Designing a minibinder against a Thermoleophilia phosphohistidine phosphatase

Target, phosphohistidine phosphatase from Thermoleophilia: MPRTVPGMLWLLRHAEAADGVPDDERPLTERGIRQAQAAGAALARLRASIDACLSSPKQRALHTAQLACEPLGVPVTVEPALTGEPFDVAELTAGLQDVLLVGHDPSFSFALHDLTGTQAKMRKGSLAAVAKGELVVLLRPRELAAIAGTEGVT

Starting binder: SYDPPFRGLEQMIDAAEAAPPEKARVLLRTAIAQASNIVDRMKNDPDVTEEEKEELAKYIQRMLELAQELGLEFLAEIIEDIREELLSI

The two are predicted to dock like this:
């Protein structure tokens, strides 16, 4: 049992991104911006407790994090380890309580499996949460938009 | 000029193929993530060649075979998704 894992761990895969070169600078699409805003609104409505947000340095992830954290009032810190390669959750979140990570699959799917035993793939813009080794949230952009009250609006 | 990191990926796959099962799983996960990043870059790069796609496809196939040999069904599913993304380019 991972005793060093924080109290609540949230994982948000970056939202839909536009094409572009270089890859690290690809911006969010208009739809991706709406997905990220919906994730933030949904987190607020779920009354998610988040003390810190760590984001991949890639623009699509950082922008997703900024938009999602805006309604939460949580500052975003760039974390170089979240570049898409596997990472050690306990190491990254040491000293933090409730943390939101914004990044990439498949490394997030690997992290979920390590923490919970669950084999779940995370779509772009989807949100997961782990508490005490249990997967307690897995929501796709469609569900996040519904919670946010923005599904199907124009 | 573009110089894709296939040599690093090949070395990781070589290491995974030579390692005992638990270490092989860890090395394979790193290779899978590296391949995913490479495919993302290729999807957004107009100068990608058929030769580059064919070379990456060979590495993806090696990863798939290793995952299957080790009984790592979830990793095999992820590798198949990456292969489908590559084929869409």
């Amino acid at each position: 049992m991972p005793r060093t894992v924080p109290g609540m761990l949230w994982l948000l895969r970056h939202a839909e991104a536009a094409d572009g070169v270089p890859d690290d600078e690809r911006p969010l699409t208009e739809r991706g911006i709406r997905q990220a805003q919906a994730a933030g609104a949904a987190l607020a409505r779920l009354r998610a407790s988040i003390d810190a947000c760590l984001s991949s340095p890639k623009q699509r992830a950082l922008h997703t994090a900024q938009l999602a954290c805006e309604p939460l009032g949580v500052p975003v810190t760039v974390e170089p380890a979240l570049t898409g390669e596997p990472f050690d959750v306990a190491e990254l979140t040491a000293g933090l309580q409730d943390v939101l990570l914004v990044g990439h699959d498949p490394s997030f799917s690997f992290a979920l499996h390590d923490l919970t035993g669950t084999q779940a793939k995370m779509r772009k813009g989807s949100l997961a949460a782990v508490a005490k080794g249990e997967l307690v949230v897995l929501l796709r952009p469609r569900e996040l938009a519904a919670i946010a009250g923005t599904e199907g609006v124009t | 000029s573009y110089d894709p990191p296939f040599r690093g990926l090949e070395q990781m796959i070589d290491a995974a193929e030579a390692a005992p099962p638990e270490k092989a799983r860890v090395l394979l996960r790193t290779a899978i993530a590296q391949a995913s990043n490479i495919v993302d870059r290729m999807k957004n790069d107009p100068d990608v060649t058929e030769e580059e796609k064919e070379e990456l496809a060979k590495y993806i196939q090696r990863m798939l075979e290793l995952a299957q040999e080790l009984g790592l069904e979830f990793l095999a599913e992820i590798i198949e998704d990456i292969r489908e993304e590559l084929l869409s380019i």

All structures and binding effects described here were computed, and none was measured.

The first mutant was N44W/E77Y. Binder N44, on helix 2, had rested against target loop residues D19 and R26, while E77, on helix 4, grazed target K121. The predicted effect was neutral, so the starting design remained the current lead. The binder shifted, and W44 lay against target E16, A18, D19 and T29, hydrogen bonding to the A17 backbone. Lost packing on helix 4 may have offset these gains.

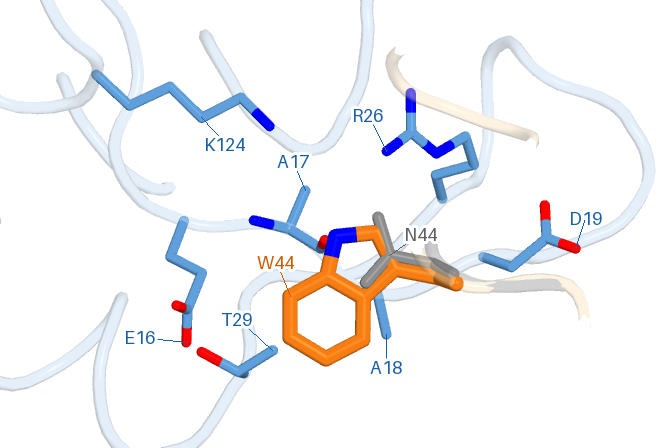
N44W near target E16 to D19, R26 and T29, with the old binder overlaid on the new pose; old side chains are gray, new ones orange and target residues blue. These views use one predicted model apiece and draw its polar contacts as dashes; the text follows the consensus of the predictions, so the two can differ.

D40N/N44D changed the same asparagine along with D40, which lightly touched target D23 and R60. This pair was computed to be unfavorable. The pose moved, bringing D44 against target P22 and D23, where a backbone hydrogen bond perhaps failed to repay placing an acid beside an acidic loop.

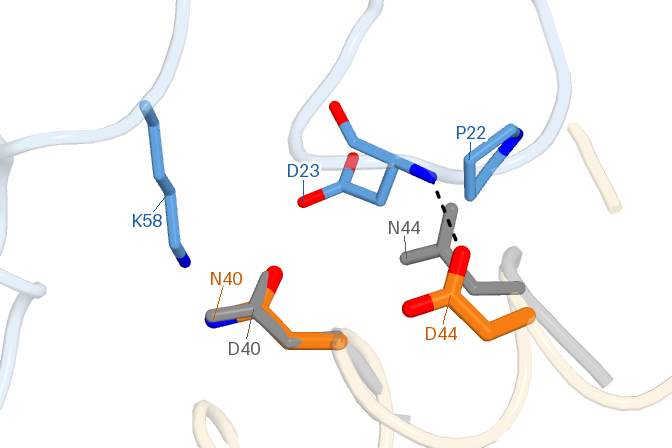
D40N/N44D with target P22, D23 and K58, the old binder overlaid on the new pose.

In N37D/N44H, the partner mutation was at N37, which had brushed target K58 and T83 to E85. The predicted effect was positive, and this mutant became the current lead. H44 kept the packing on target D19 and R26 and hydrogen bonded to both, while D37 formed a salt bridge with target K58. Binder Q34 and D40 also engaged target E85 and R26, respectively. This polar network plausibly outweighed repulsion from target D23, though neither mutation was tested alone.

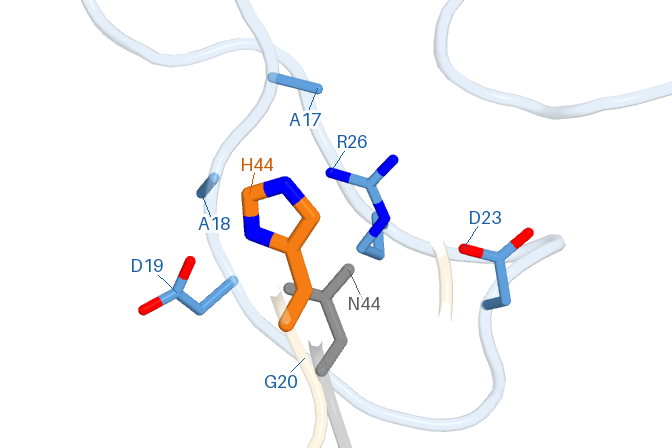
N44H with target A17 to G20, D23 and R26.

R29E/I78Q altered binder R29, which lay on target F110 and paired with D114, and I78, which packed on target P106 and F110. The predicted effect was strongly negative. E29 faced target D114 with a like charge, and Q78 lost P106. Repulsion and a polar amide on a hydrophobic patch probably both contributed.

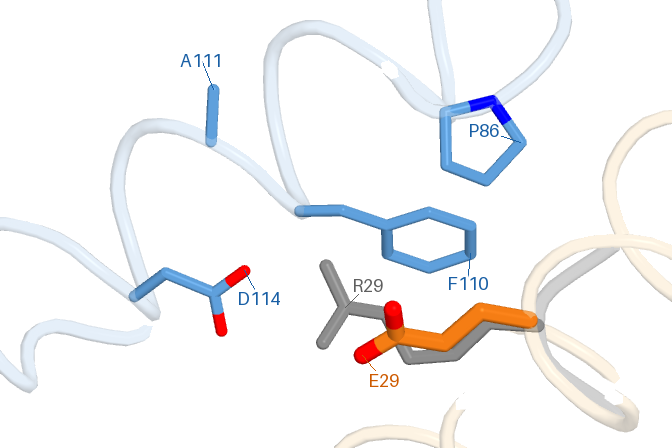
R29E with target P86, F110, A111 and D114.

Next came T30H/I32M. T30 had skimmed target E85 and P86, and I32 had sat on target F110. The computed effect was negligible, and neither mutation was kept. M32 preserved the hydrophobic contact. H30 packed on target P86 and hydrogen bonded to E85, but binder Q34 lost its own bond to E85, suggesting an even trade.

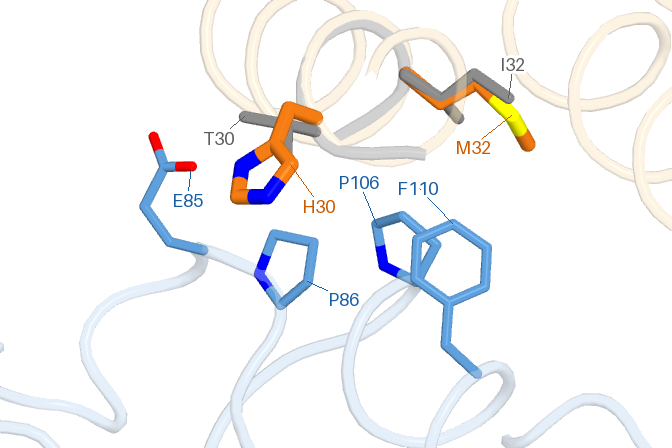
T30H/I32M with target E85, P86, P106 and F110.

R29K/F74H replaced the arginine facing target F110 and D114, and the phenylalanine lying against target S109 and Q119 to K121. The predicted effect was neutral, leaving the current lead unchanged. K29 reproduced the arginine's packing and salt bridge. H74 met target H113 and made a backbone hydrogen bond with Q119, so another aromatic ring seemed acceptable here.

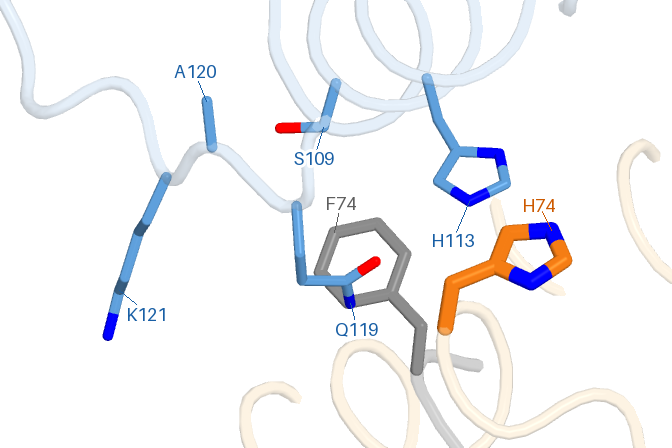
F74H with target S109, H113 and Q119 to K121.

D40K/E77R reversed two charges. In the current lead, D40 formed salt bridges with target R26 and R60, and E77 with target K121. The mutant was computed to be unfavorable. Those bridges vanished and K40 approached target R13, suggesting a poor match between positive side chains and these basic surroundings.

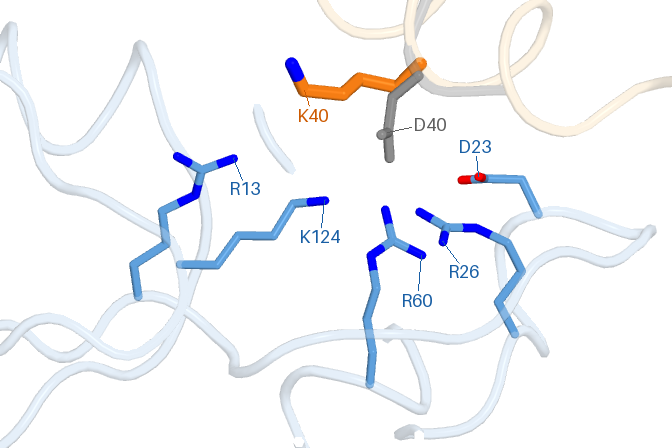
D40K with target R13, D23, R26, R60 and K124.

S36F/H44K changed a small serine touching target P106 and the histidine bonded to target D19 and R26. Its predicted effect was strongly negative. F36 reached target G84 and E85 as well as P106, but the binder shifted, K44 only grazed target D24, and D37 lost its bridge to target K58. The bulky ring may have dislodged helix 2 just as the histidine's hold was removed.

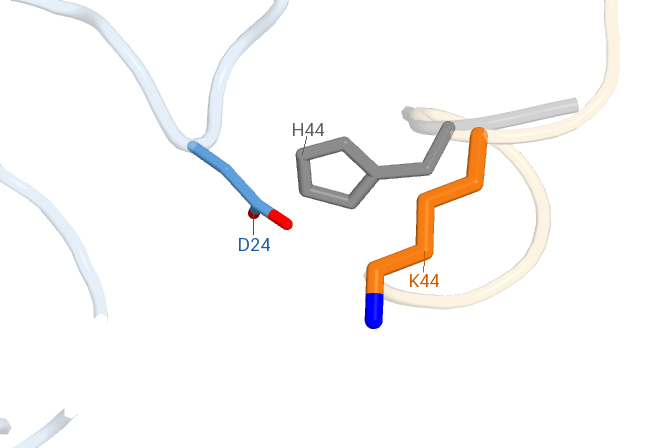
H44K with target D24, the old binder overlaid on the new pose.

H44F/F74N revisited that histidine and the ring beside target S109 and Q119 to K121. The pair was computed to be unfavorable. F44 still packed on target D19 and R26 but could not hydrogen bond through its side chain. N74 made much the same contacts as the tolerated H74, which hinted that position 44 bore some of the cost.

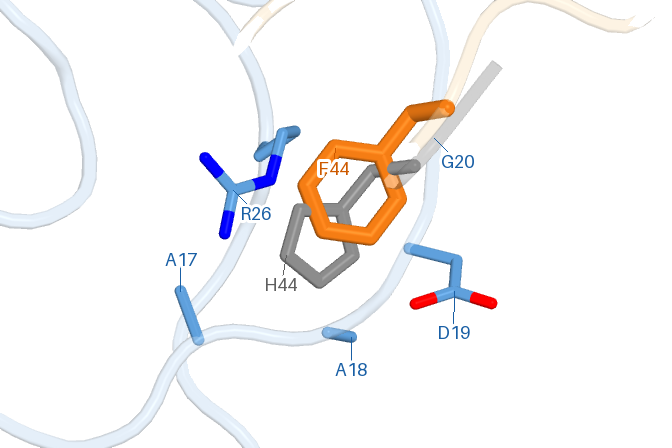
H44F with target A17 to G20 and R26.

I32K/F74L replaced the isoleucine on target F110 and, again, the ring beside target Q119 to K121. The predicted effect was strongly negative. No reliable binding arrangement emerged, so contacts could not explain the result. A charge against target F110 and the missing aromatic ring were both plausible causes.

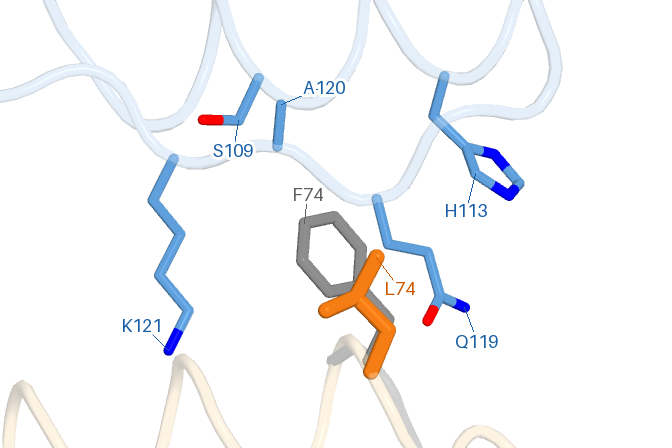
F74L with target S109, H113 and Q119 to K121, the mutant overlaid on the earlier design's pose.

R41H/F74R paired another change to that ring with one at R41, which rested on target D23. This was computed to be highly unfavorable. H41 still touched target D23, but R74 packed only on target Q119, and binder D40 lost its salt bridges. Both helices appeared to lose support.

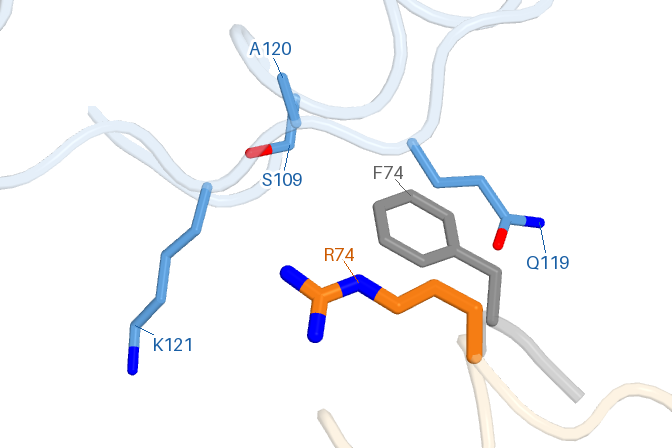
F74R with target S109 and Q119 to K121.

R29L/E77S removed the side chains bridging to target D114 and K121. For this mutant the predicted effect was strongly negative. The binder adopted a different pose, with L29 against target L46, L139 and I147, and S77 making no lasting contact. The charge pairs may have helped specify the original site.

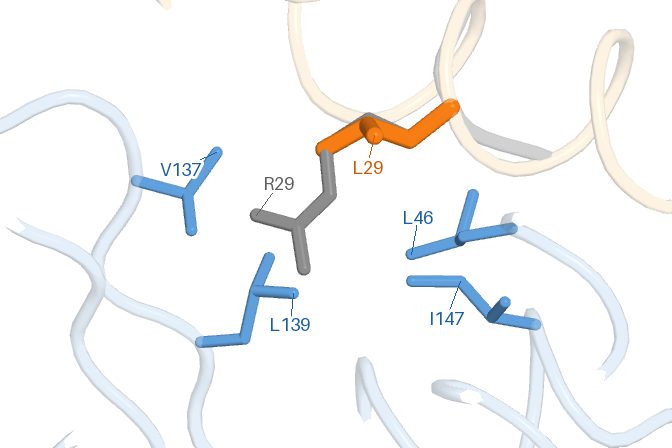
R29L with target L46, V137, L139 and I147, the old binder overlaid on the new pose.

F74Y/E77Q changed the two helix 4 residues that met target K121. The computed effect was essentially nil, and the current lead stood. Y74 packed on target H113 and Q119, while Q77 just reached Q119. Tyrosine seemed an adequate ring, and the salt bridge at 77 appeared dispensable.

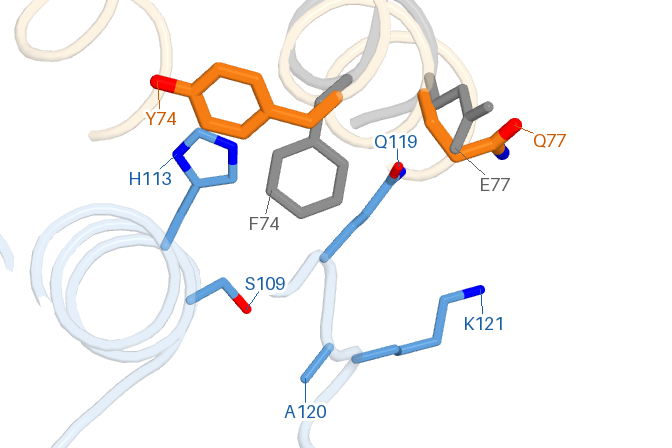
F74Y/E77Q with target S109, H113 and Q119 to K121.

G8K/R29K combined a helix 1 position lacking stable target contact with the arginine on target F110 and D114. The mutant was computed to be favorable and became the current lead. K29 kept both interactions, binder F74 added target H113, and K8 remained out of contact. The contacts explained little of the gain. Lysine favors helices more than glycine does and may have steadied the binder, but G8K was never tested alone.

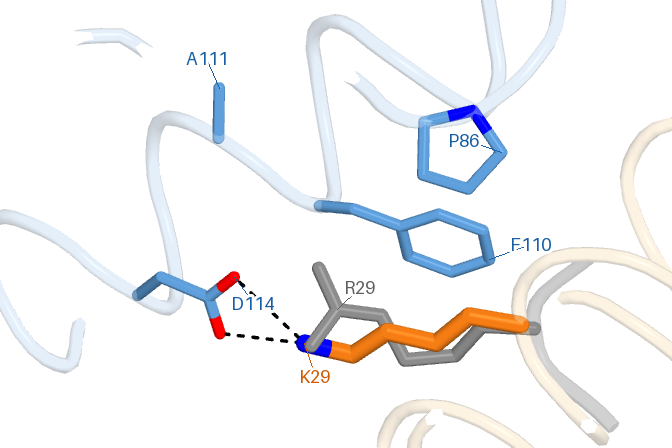
R29K with target P86, F110, A111 and D114.

D40E/D47G lengthened the acid paired with target R26 and R60 and changed a loop residue with no persistent target contact. The predicted effect was neutral, so neither mutation was carried forward. E40 lost target R60 but kept R26, suggesting that either acid could serve.

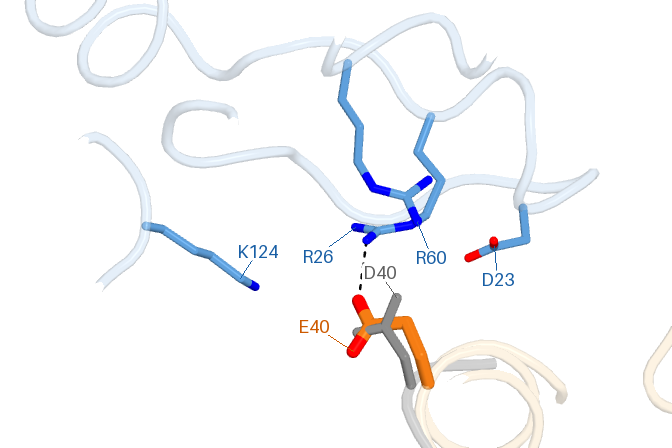
D40E with target D23, R26, R60 and K124.

K29Y/D37N replaced the lysine on target F110 and D114 and the aspartate paired with target K58. It was computed to be highly unfavorable. Y29 retained packing and hydrogen bonded to target D114, but both mutated positions lost their salt bridges, and binder D40 lost its bridge to target R26. Neutral polar groups apparently could not replace these charges.

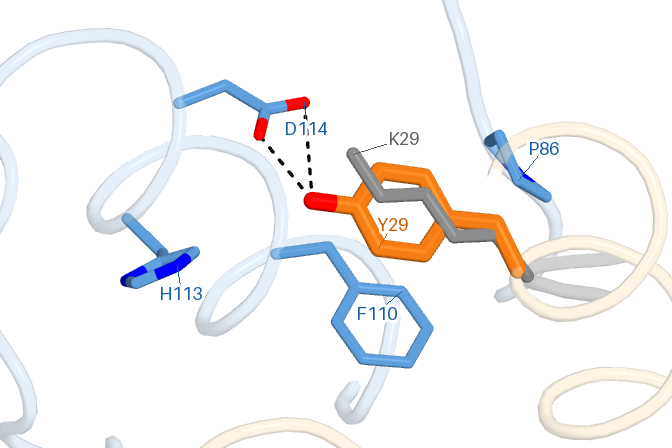
K29Y with target P86, F110, H113 and D114.

The best design overall carried G8K/R29K/N37D/N44H. It had a confidently modelled interface and was computed to be far more favorable than the start.

Final binder: SYDPPFRKLEQMIDAAEAAPPEKARVLLKTAIAQASDIVDRMKHDPDVTEEEKEELAKYIQRMLELAQELGLEFLAEIIEDIREELLSI

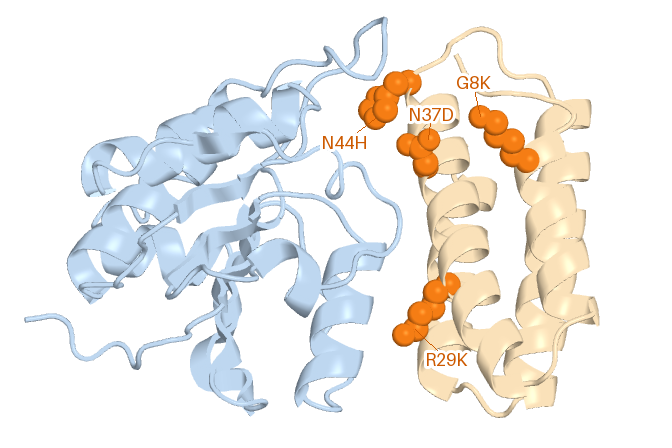
The final complex, with the target pale blue, the binder pale orange and side chains that differ from the start as orange spheres.

The predictions favored a hydrophobic core flanked by matched charges, although paired mutations left each position's share uncertain. Binder I32, L75 and I78 covered target F110, with I78 and the small S36 on target P106. Methionine was tolerated at 32. Position 29 favored lysine or arginine, long enough to lie on target F110 and pair with D114. Position 74 favored an aromatic ring (phenylalanine, tyrosine or histidine) near target H113 and Q119, with binder D81 bridging to target K121.

Further along helix 2, the predictions favored aspartate at 37 for target K58, an acid at 40 for target R26, and histidine at 44 to pack and hydrogen bond with target D19 and R26. Binder R41 paired with target D23 and D24. They argued against losing the positive charge at 29 or the negative charges at 37 and 40, putting polar groups at 32 or 78, adding bulk at 36, and giving up the ring at 74.